Scientist: The target is a DUF2249 domain-containing protein from Rhodopseudomonas, possibly just one domain of it, and the binder is an 85-residue minibinder.

Target: MLLGMKQQQLVPSIDVRTLPRSSRHPTVFSLFDQLAPGHSLELLSDHDPRPLRYLFDVRRTASFHWDYLQAGSTVWRVRIRKLAGASDSAAAAG

Starting binder: QMTEEELLKELEKLDPKEVLKFILAQLEEELIKGGEKSLKRMQKIAKKALKRFAKKKKMPKKEVEEMIEAIDDEAEAMIERAKNQ

The predicted pose of the binder on its target:
């Protein structure tokens, strides 16, 4: 059972559509903070999650890369990568 | 404390991506100045101003809802951090 999935394809995925609203952003940031530099998480949303991207700009300035993998009418999939050299602190910008 | 009308006028001057940042700064200032009670008052003001702003800018409904969620989540996180210090 050692698989095609063990290499670089094991990316944590979170479907924010299934979370209580009060848990959505905190859960995403918790997962992001647990990432090693260079690693990614993916999220699924029922709308363009621009408010979350803006919040990342505020809370994790210059520490992440935001990539739309799917920008569909009913499903939005985004990959958020923690940048190498970025830490869990805001010091990544300075 | 900034009024709903004053806050709305400030939001209208901003690029959309700066709106959330500005609101969060106002919440944090109120927490510092007047504690949880003052922050909660500003939180209500900010959500009302944001809804009027969003209507004027014809922002998608789900985006507005997510902005409101962010404001509520950050307000709660600010309160929790203050309690643990």
């Amino acid at each position: 059972m050692l698989l095609g999935m063990k290499q670089q394809q094991l990316v944590p995925s979170i479907d924010v559509r299934t979370l209580p609203r009060s848990s959505r952003h905190p859960t995403v940031f918790s997962l992001f903070d647990q990432l090693a530099p260079g690693h990614s998480l993916e999220l699924l949303s029922d709308h363009d999650p621009r408010p979350l991207r803006y919040l990342f700009d505020v809370r994790r300035t210059a520490s992440f890369h935001w990539d739309y993998l799917q920008a569909g009418s009913t499903v939005w999939r985004v990959r958020i990568r923690k940048l190498a050299g970025a830490s869990d602190s805001a010091a990544a910008a300075g | 404390q900034m009024t709903e009308e004053e806050l709305l006028k400030e939001l209208e001057k901003l690029d959309p991506k700066e709106v959330l940042k500005f609101i969060l700064a106002q919440l944090e200032e109120e927490l510092i100045k007047g504690g949880e009670k003052s922050l909660k008052r500003m939180q209500k003001i900010a959500k009302k101003a944001l809804k009027r702003f969003a209507k004027k800018k014809k922002m998608p409904k789900k985006e507005v809802e997510e902005m409101i969620e962010a404001i509520d989540d950050e307000a709660e996180a600010m309160i929790e951090r203050a309690k643990n210090q």

What is the site like?

Colleague: The target offers a nonpolar patch at P51, Y54, L55 and V58, along with arginines R21, R50 and R59, histidines H25 and H47, and acidic D46 and D57. The binder faces it with helices 2 and 4. All structures and outcomes here are computed, not measured.

Scientist: The starting binder is our parent, the design to beat. With K62→A and E63→I as the only differences, is predicted binding the same?

Colleague: No, it falls sharply. The binder's K62 and E63 form salt bridges with target D46 and R50. Alanine and isoleucine still touch H47 and P51, but neither can pair with a charge, which probably explains the drop.

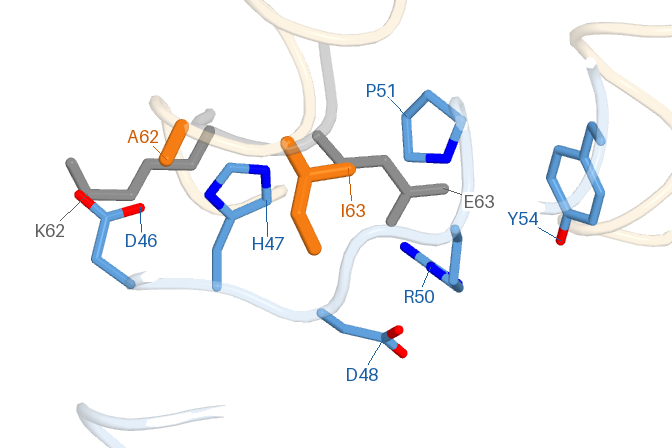
E63→I and K62→A near target D46, H47, R50 and P51, with old side chains gray, new ones orange and target residues blue. These views use one predicted model apiece and draw its polar contacts as dashes; the discussion ignores those that don't recur across predictions.

Scientist: Is P60→Y with M67→W predicted to improve on the parent?

Colleague: No, it is far worse. The binder's loop residue P60 only grazes target R50, while M67 rests on P51. The variant has no reliable placement, so its contacts are unknown. Tryptophan may be too bulky where flexible methionine fits.

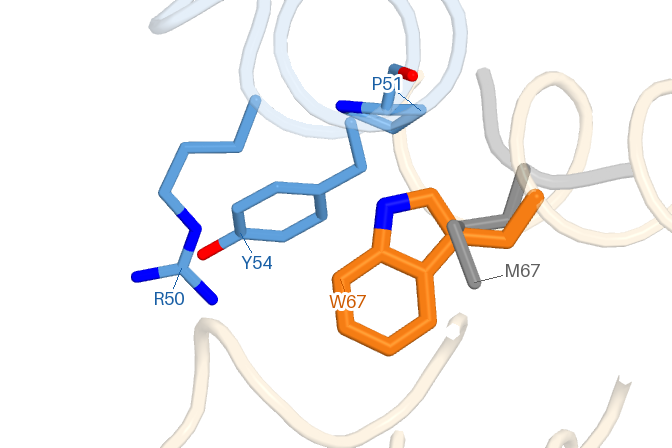
M67→W beside target R50, P51 and Y54.

Scientist: Is modelled binding preserved, improved or reduced after E63→S and E69→K?

Colleague: Greatly reduced, with no dependable pose. The parent's E63 pairs with target R50, and E69 with target R21 and R24. Serine drops one negative charge and lysine reverses the other, plausibly a poor match for those arginines.

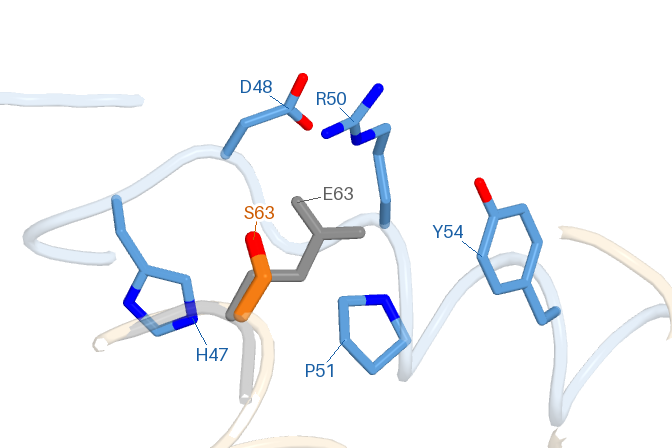
E63→S, laid onto the parent's pose, near target H47, R50 and P51.

Scientist: How do the predictions label M67→R with E74→G: beneficial, detrimental or neutral?

Colleague: Strongly detrimental, and the binder's position becomes uncertain. Arginine brings charge to the residue that covers target P51. Glycine removes the side chain that meets target L55 and R59, and may weaken the helix too.

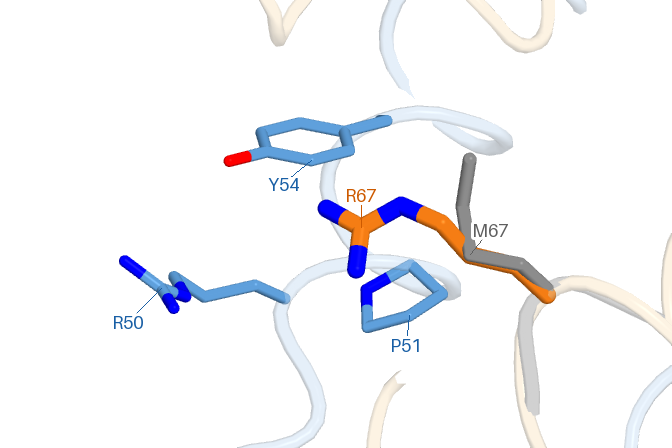
M67→R, laid onto the parent's pose, near target R50, P51 and Y54.

Scientist: If only E63→I and E66→S change, does predicted binding hold?

Colleague: No, it drops steeply, and no clear pose emerges. The parent's E66 hydrogen-bonds to target H25, H47 and the backbone of L52. Serine is probably too short to span them, and isoleucine cannot pair with target R50.

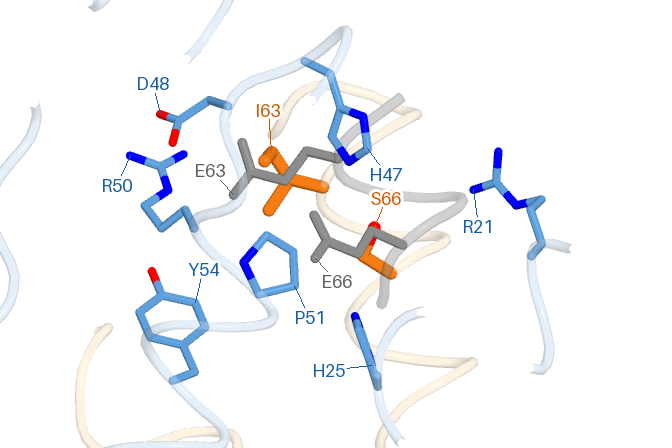
E66→S and E63→I near target H25, H47, R50 and P51.

Scientist: Is P60→D with E63→V expected to beat the parent?

Colleague: No, it is worse. The binder's D60 merely brushes target H47, while V63 lies against H47, D48 and P51 without the R50 salt bridge. Binder L20 also shifts from target L55 to P51. The new packing apparently fails to repay what is lost.

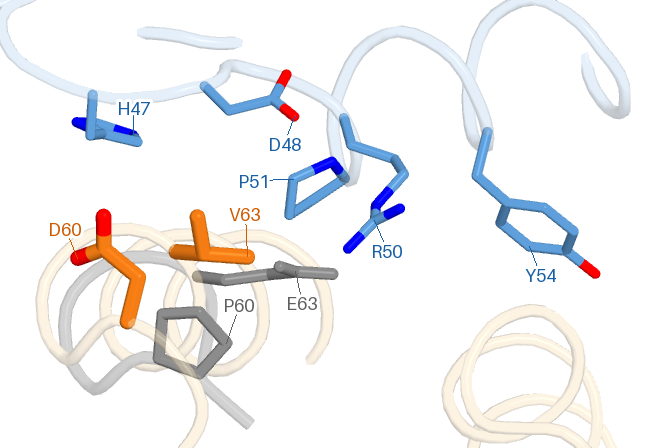
E63→V and P60→D near target H47, D48, R50 and P51.

Scientist: What happens to predicted binding with K17→E and E69→D?

Colleague: It improves, and this variant becomes the parent. The binder's E17 lies on target Y54, as lysine did. The shorter D69 keeps the salt bridge to target R21 but loses R24, and binder E65 now touches R21. Acids may sit better around R21, though the contacts don't clearly explain the gain or assign it to either edit.

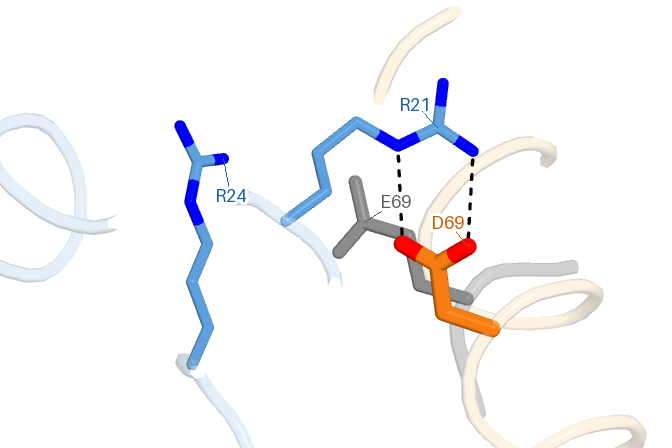
E69→D beside target R21 and R24.

Scientist: Which label does the prediction give L24→F with K62→R?

Colleague: Neutral, so the parent stays. The binder's R62 keeps lysine's salt bridge to target D46 and its contact with H47, suggesting either positive side chain serves. Binder F24 reaches target L55 as well as V58, but binder K21 loses V58.

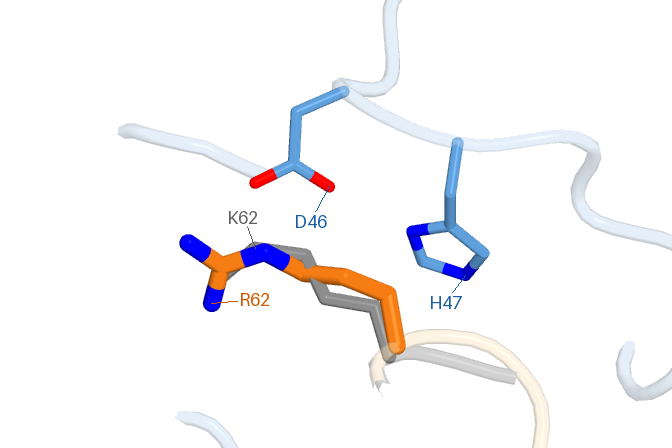
K62→R beside target D46 and H47.

Scientist: With just E63→N and E66→D, is computed binding unchanged?

Colleague: No, it is much weaker, and the pose is unresolved. In this parent, E63 rests on target P51 and E66 bonds to H25, H47 and the L52 backbone. Aspartate keeps the charge but is one carbon shorter, so reach may matter. Asparagine is both shorter and uncharged.

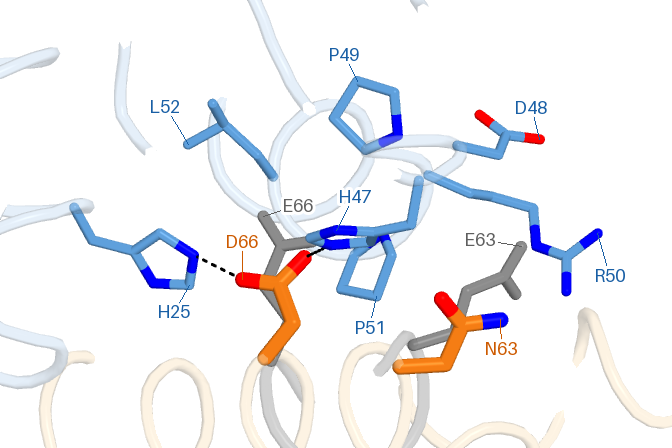
E66→D and E63→N near target H25, H47, R50, P51 and L52.

Scientist: Is K62→R with E66→R a predicted improvement?

Colleague: No, a large step backward, without a trustworthy pose. The binder tolerated R62 alongside F24, so suspicion falls on R66. Arginine cannot accept the hydrogen bonds that glutamate can from the target's histidines and backbone.

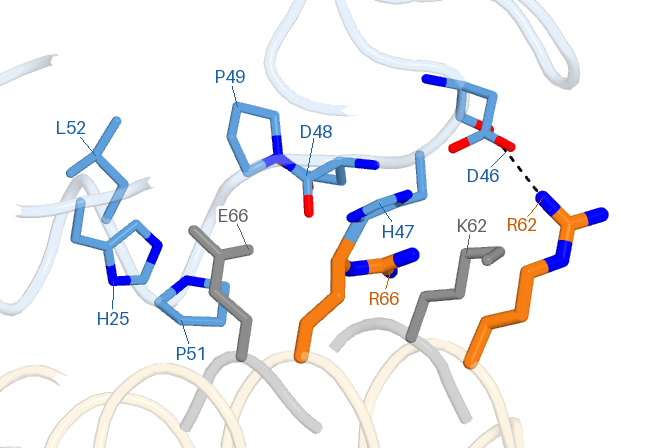
E66→R and K62→R near target H25, D46, H47 and L52.

Scientist: Do L24→Y and A70→L preserve, improve or reduce expected binding?

Colleague: They reduce it. The binder's position 24 trades target V58 for L55. Its A70 only skims target H25 and L55, whereas leucine presses on both and on P51. That may be crowding, but the contacts alone don't account for the loss.

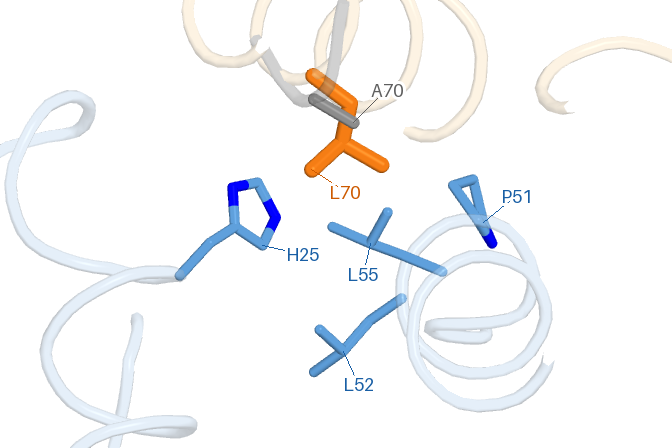
A70→L beside target H25, P51, L52 and L55.

Scientist: Is P16→V with A70→E computed to be beneficial, detrimental or neutral?

Colleague: Very detrimental, with no settled placement. The parent's P16 lightly touches target Y54, and A70 sits near L55. Glutamate may force bulk and charge into a tight, partly nonpolar spot, though losing the proline could also matter.

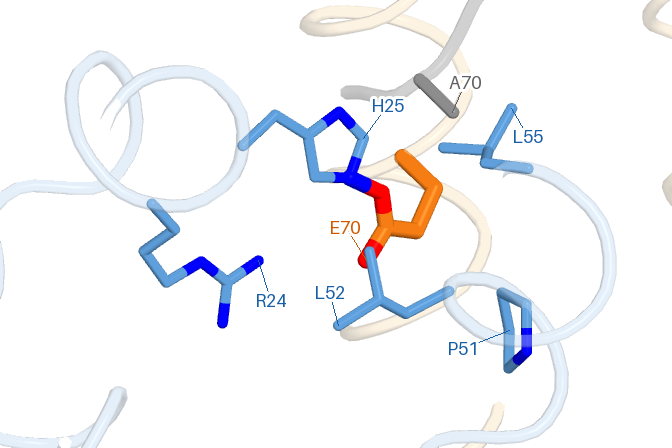
A70→E near target H25, P51, L52 and L55.

Scientist: Would K62→R and E63→D leave predicted binding where it is?

Colleague: No, it falls a long way, and the pose is uncertain. Since the binder's R62 could pair with target D46 earlier, D63 is the likelier cause. Charge alone may not replace glutamate's length along target P51.

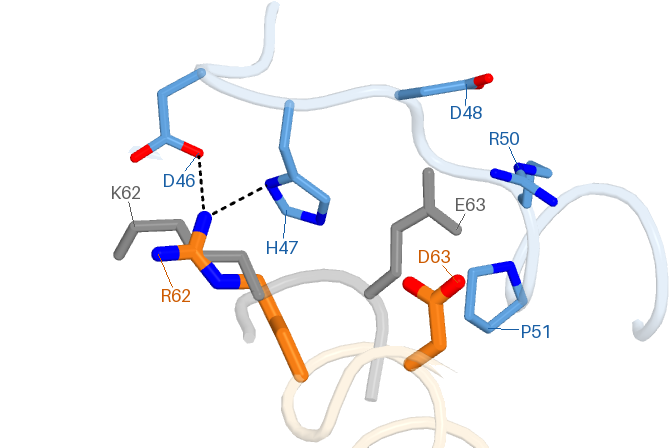
K62→R and E63→D near target D46, H47, R50 and P51.

Scientist: Does E17→K with L20→F come out ahead in the predictions?

Colleague: Yes, and it becomes the parent. The restored binder K17 still lies on target Y54 and now forms a salt bridge with D57. F20 covers target Y54 and L55, as leucine did, and adds V58. Binder P16 and M67 also settle against Y54, although E66 loses its bond to the L52 backbone. Fuller coverage of the nonpolar patch and the new charge pair could both contribute.

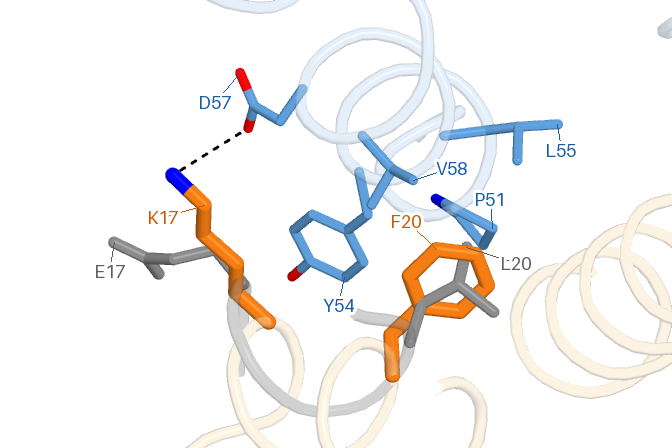
L20→F and E17→K near target Y54, L55, D57 and V58.

Scientist: After D69→E and E74→L, is modelled binding preserved, improved or reduced?

Colleague: Heavily reduced, and the binder cannot be placed reliably. The parent's D69 pairs with target R21, and E74 with R59. The starting binder's E69 also reached R21, so losing the acid opposite R59 is the more plausible cause.

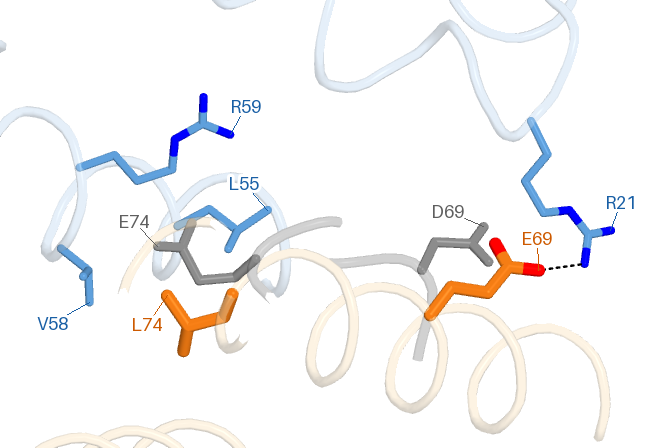
E74→L and D69→E near target R21, L55, V58 and R59.

Scientist: What is the predicted verdict on E66→D with E74→R?

Colleague: Strongly detrimental, again without a clear pose. The binder's D66 may fall short of target H25 and H47, while R74 would set a positive charge against target R59. Either could be responsible.

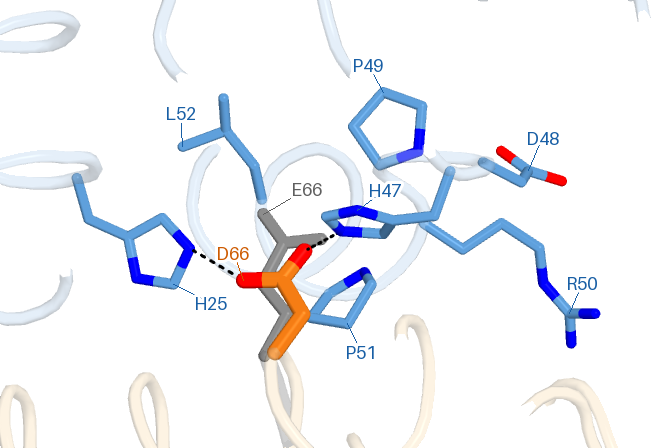
E66→D near target H25, H47 and P51.

Scientist: If I45→K and E63→Q are the sole changes, does expected binding stay level?

Colleague: No, it decreases greatly. The binder's position 45, in helix 3, has no lasting target contact either way, though lysine could disturb the fold. Q63 has glutamate's length without its charge, loses the target R50 salt bridge and only brushes H47, D48 and P51. Helix 2 also loses contacts, including those of K17 with target D57 and F20 with V58.

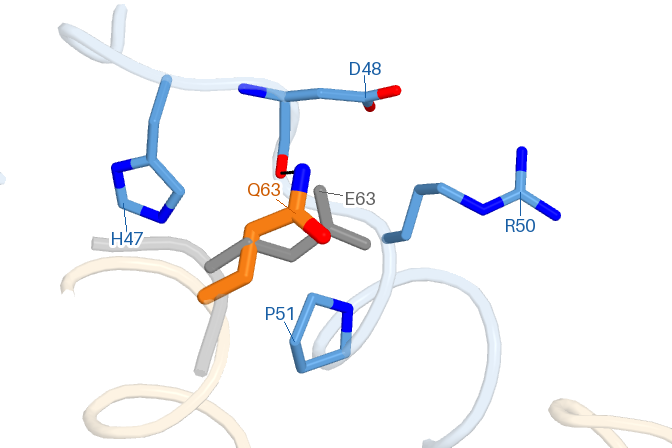
E63→Q beside target H47, D48, R50 and P51.

Scientist: Is E66→W with M67→F predicted to be an advance?

Colleague: No, a major setback, with no convincing pose. Tryptophan removes the binder's carboxylate from between target H25 and H47. Phenylalanine is stiffer than the methionine fitted against target P51 and Y54, so the two rings may simply not fit.

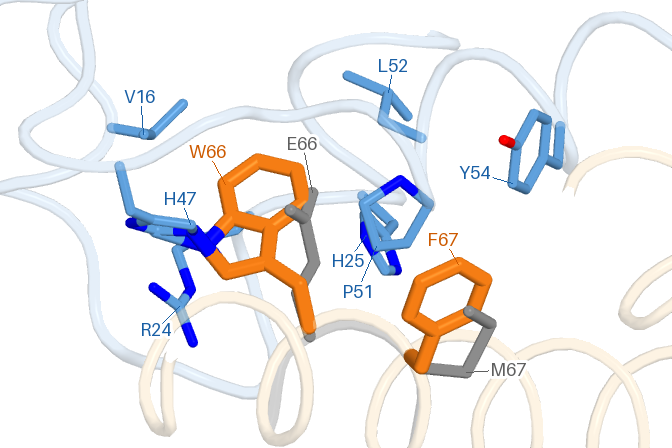
E66→W and M67→F near target H25, H47, P51 and Y54.

Scientist: How does predicted binding respond to E63→Q and E66→D?

Colleague: It is greatly reduced, and the placement is unreliable. Even these conservative edits take away the binder's charge facing target R50 and shorten its reach toward H25 and H47, which probably undermines the docking of helix 4.

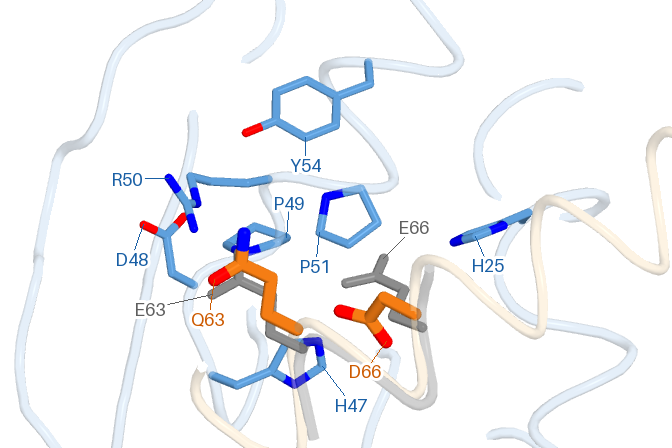
E66→D and E63→Q, laid onto the parent's pose, near target H25, H47, R50 and P51.

Scientist: Which design is best overall?

Colleague: The parent produced by E17→K and L20→F. Position 17 is back to its original lysine, so only L20→F and E69→D separate it from the start. Its predicted binding is far better than the starting binder's, and its modelled interface is confident.

Final binder: QMTEEELLKELEKLDPKEVFKFILAQLEEELIKGGEKSLKRMQKIAKKALKRFAKKKKMPKKEVEEMIDAIDDEAEAMIERAKNQ

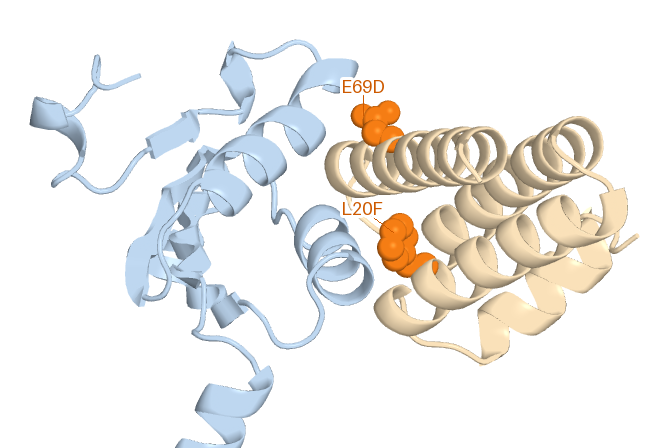
The whole final complex, with the target pale blue, the binder pale orange and side chains that differ from the start as orange spheres.

Scientist: So what does this target want from a binder?

Colleague: The predictions favor nonpolar cover with well-placed charges around it. The binder's F20, supported by P16, L24 and M67, covers target P51, Y54, L55 and V58. Positive side chains face the target's acids: K17 at D57, and lysine or arginine at binder position 62 at D46. Binder acids face the arginines: E63 at R50, E65 and D69 at R21, and E74 at R59. Binder E66 hydrogen-bonds to target H25 and H47.

Edits came in pairs, so individual roles are inferred, but every variant that replaced binder E63, E66, M67, A70 or E74 fared worse. The predictions therefore favor keeping full-length glutamates at 63 and 66, flexible methionine at 67, a small residue at 70 and an acid at 74. They disfavor shortening or neutralizing those glutamates, adding bulk in the middle of helix 4's binding face, and pointing positive charges at the target's arginines.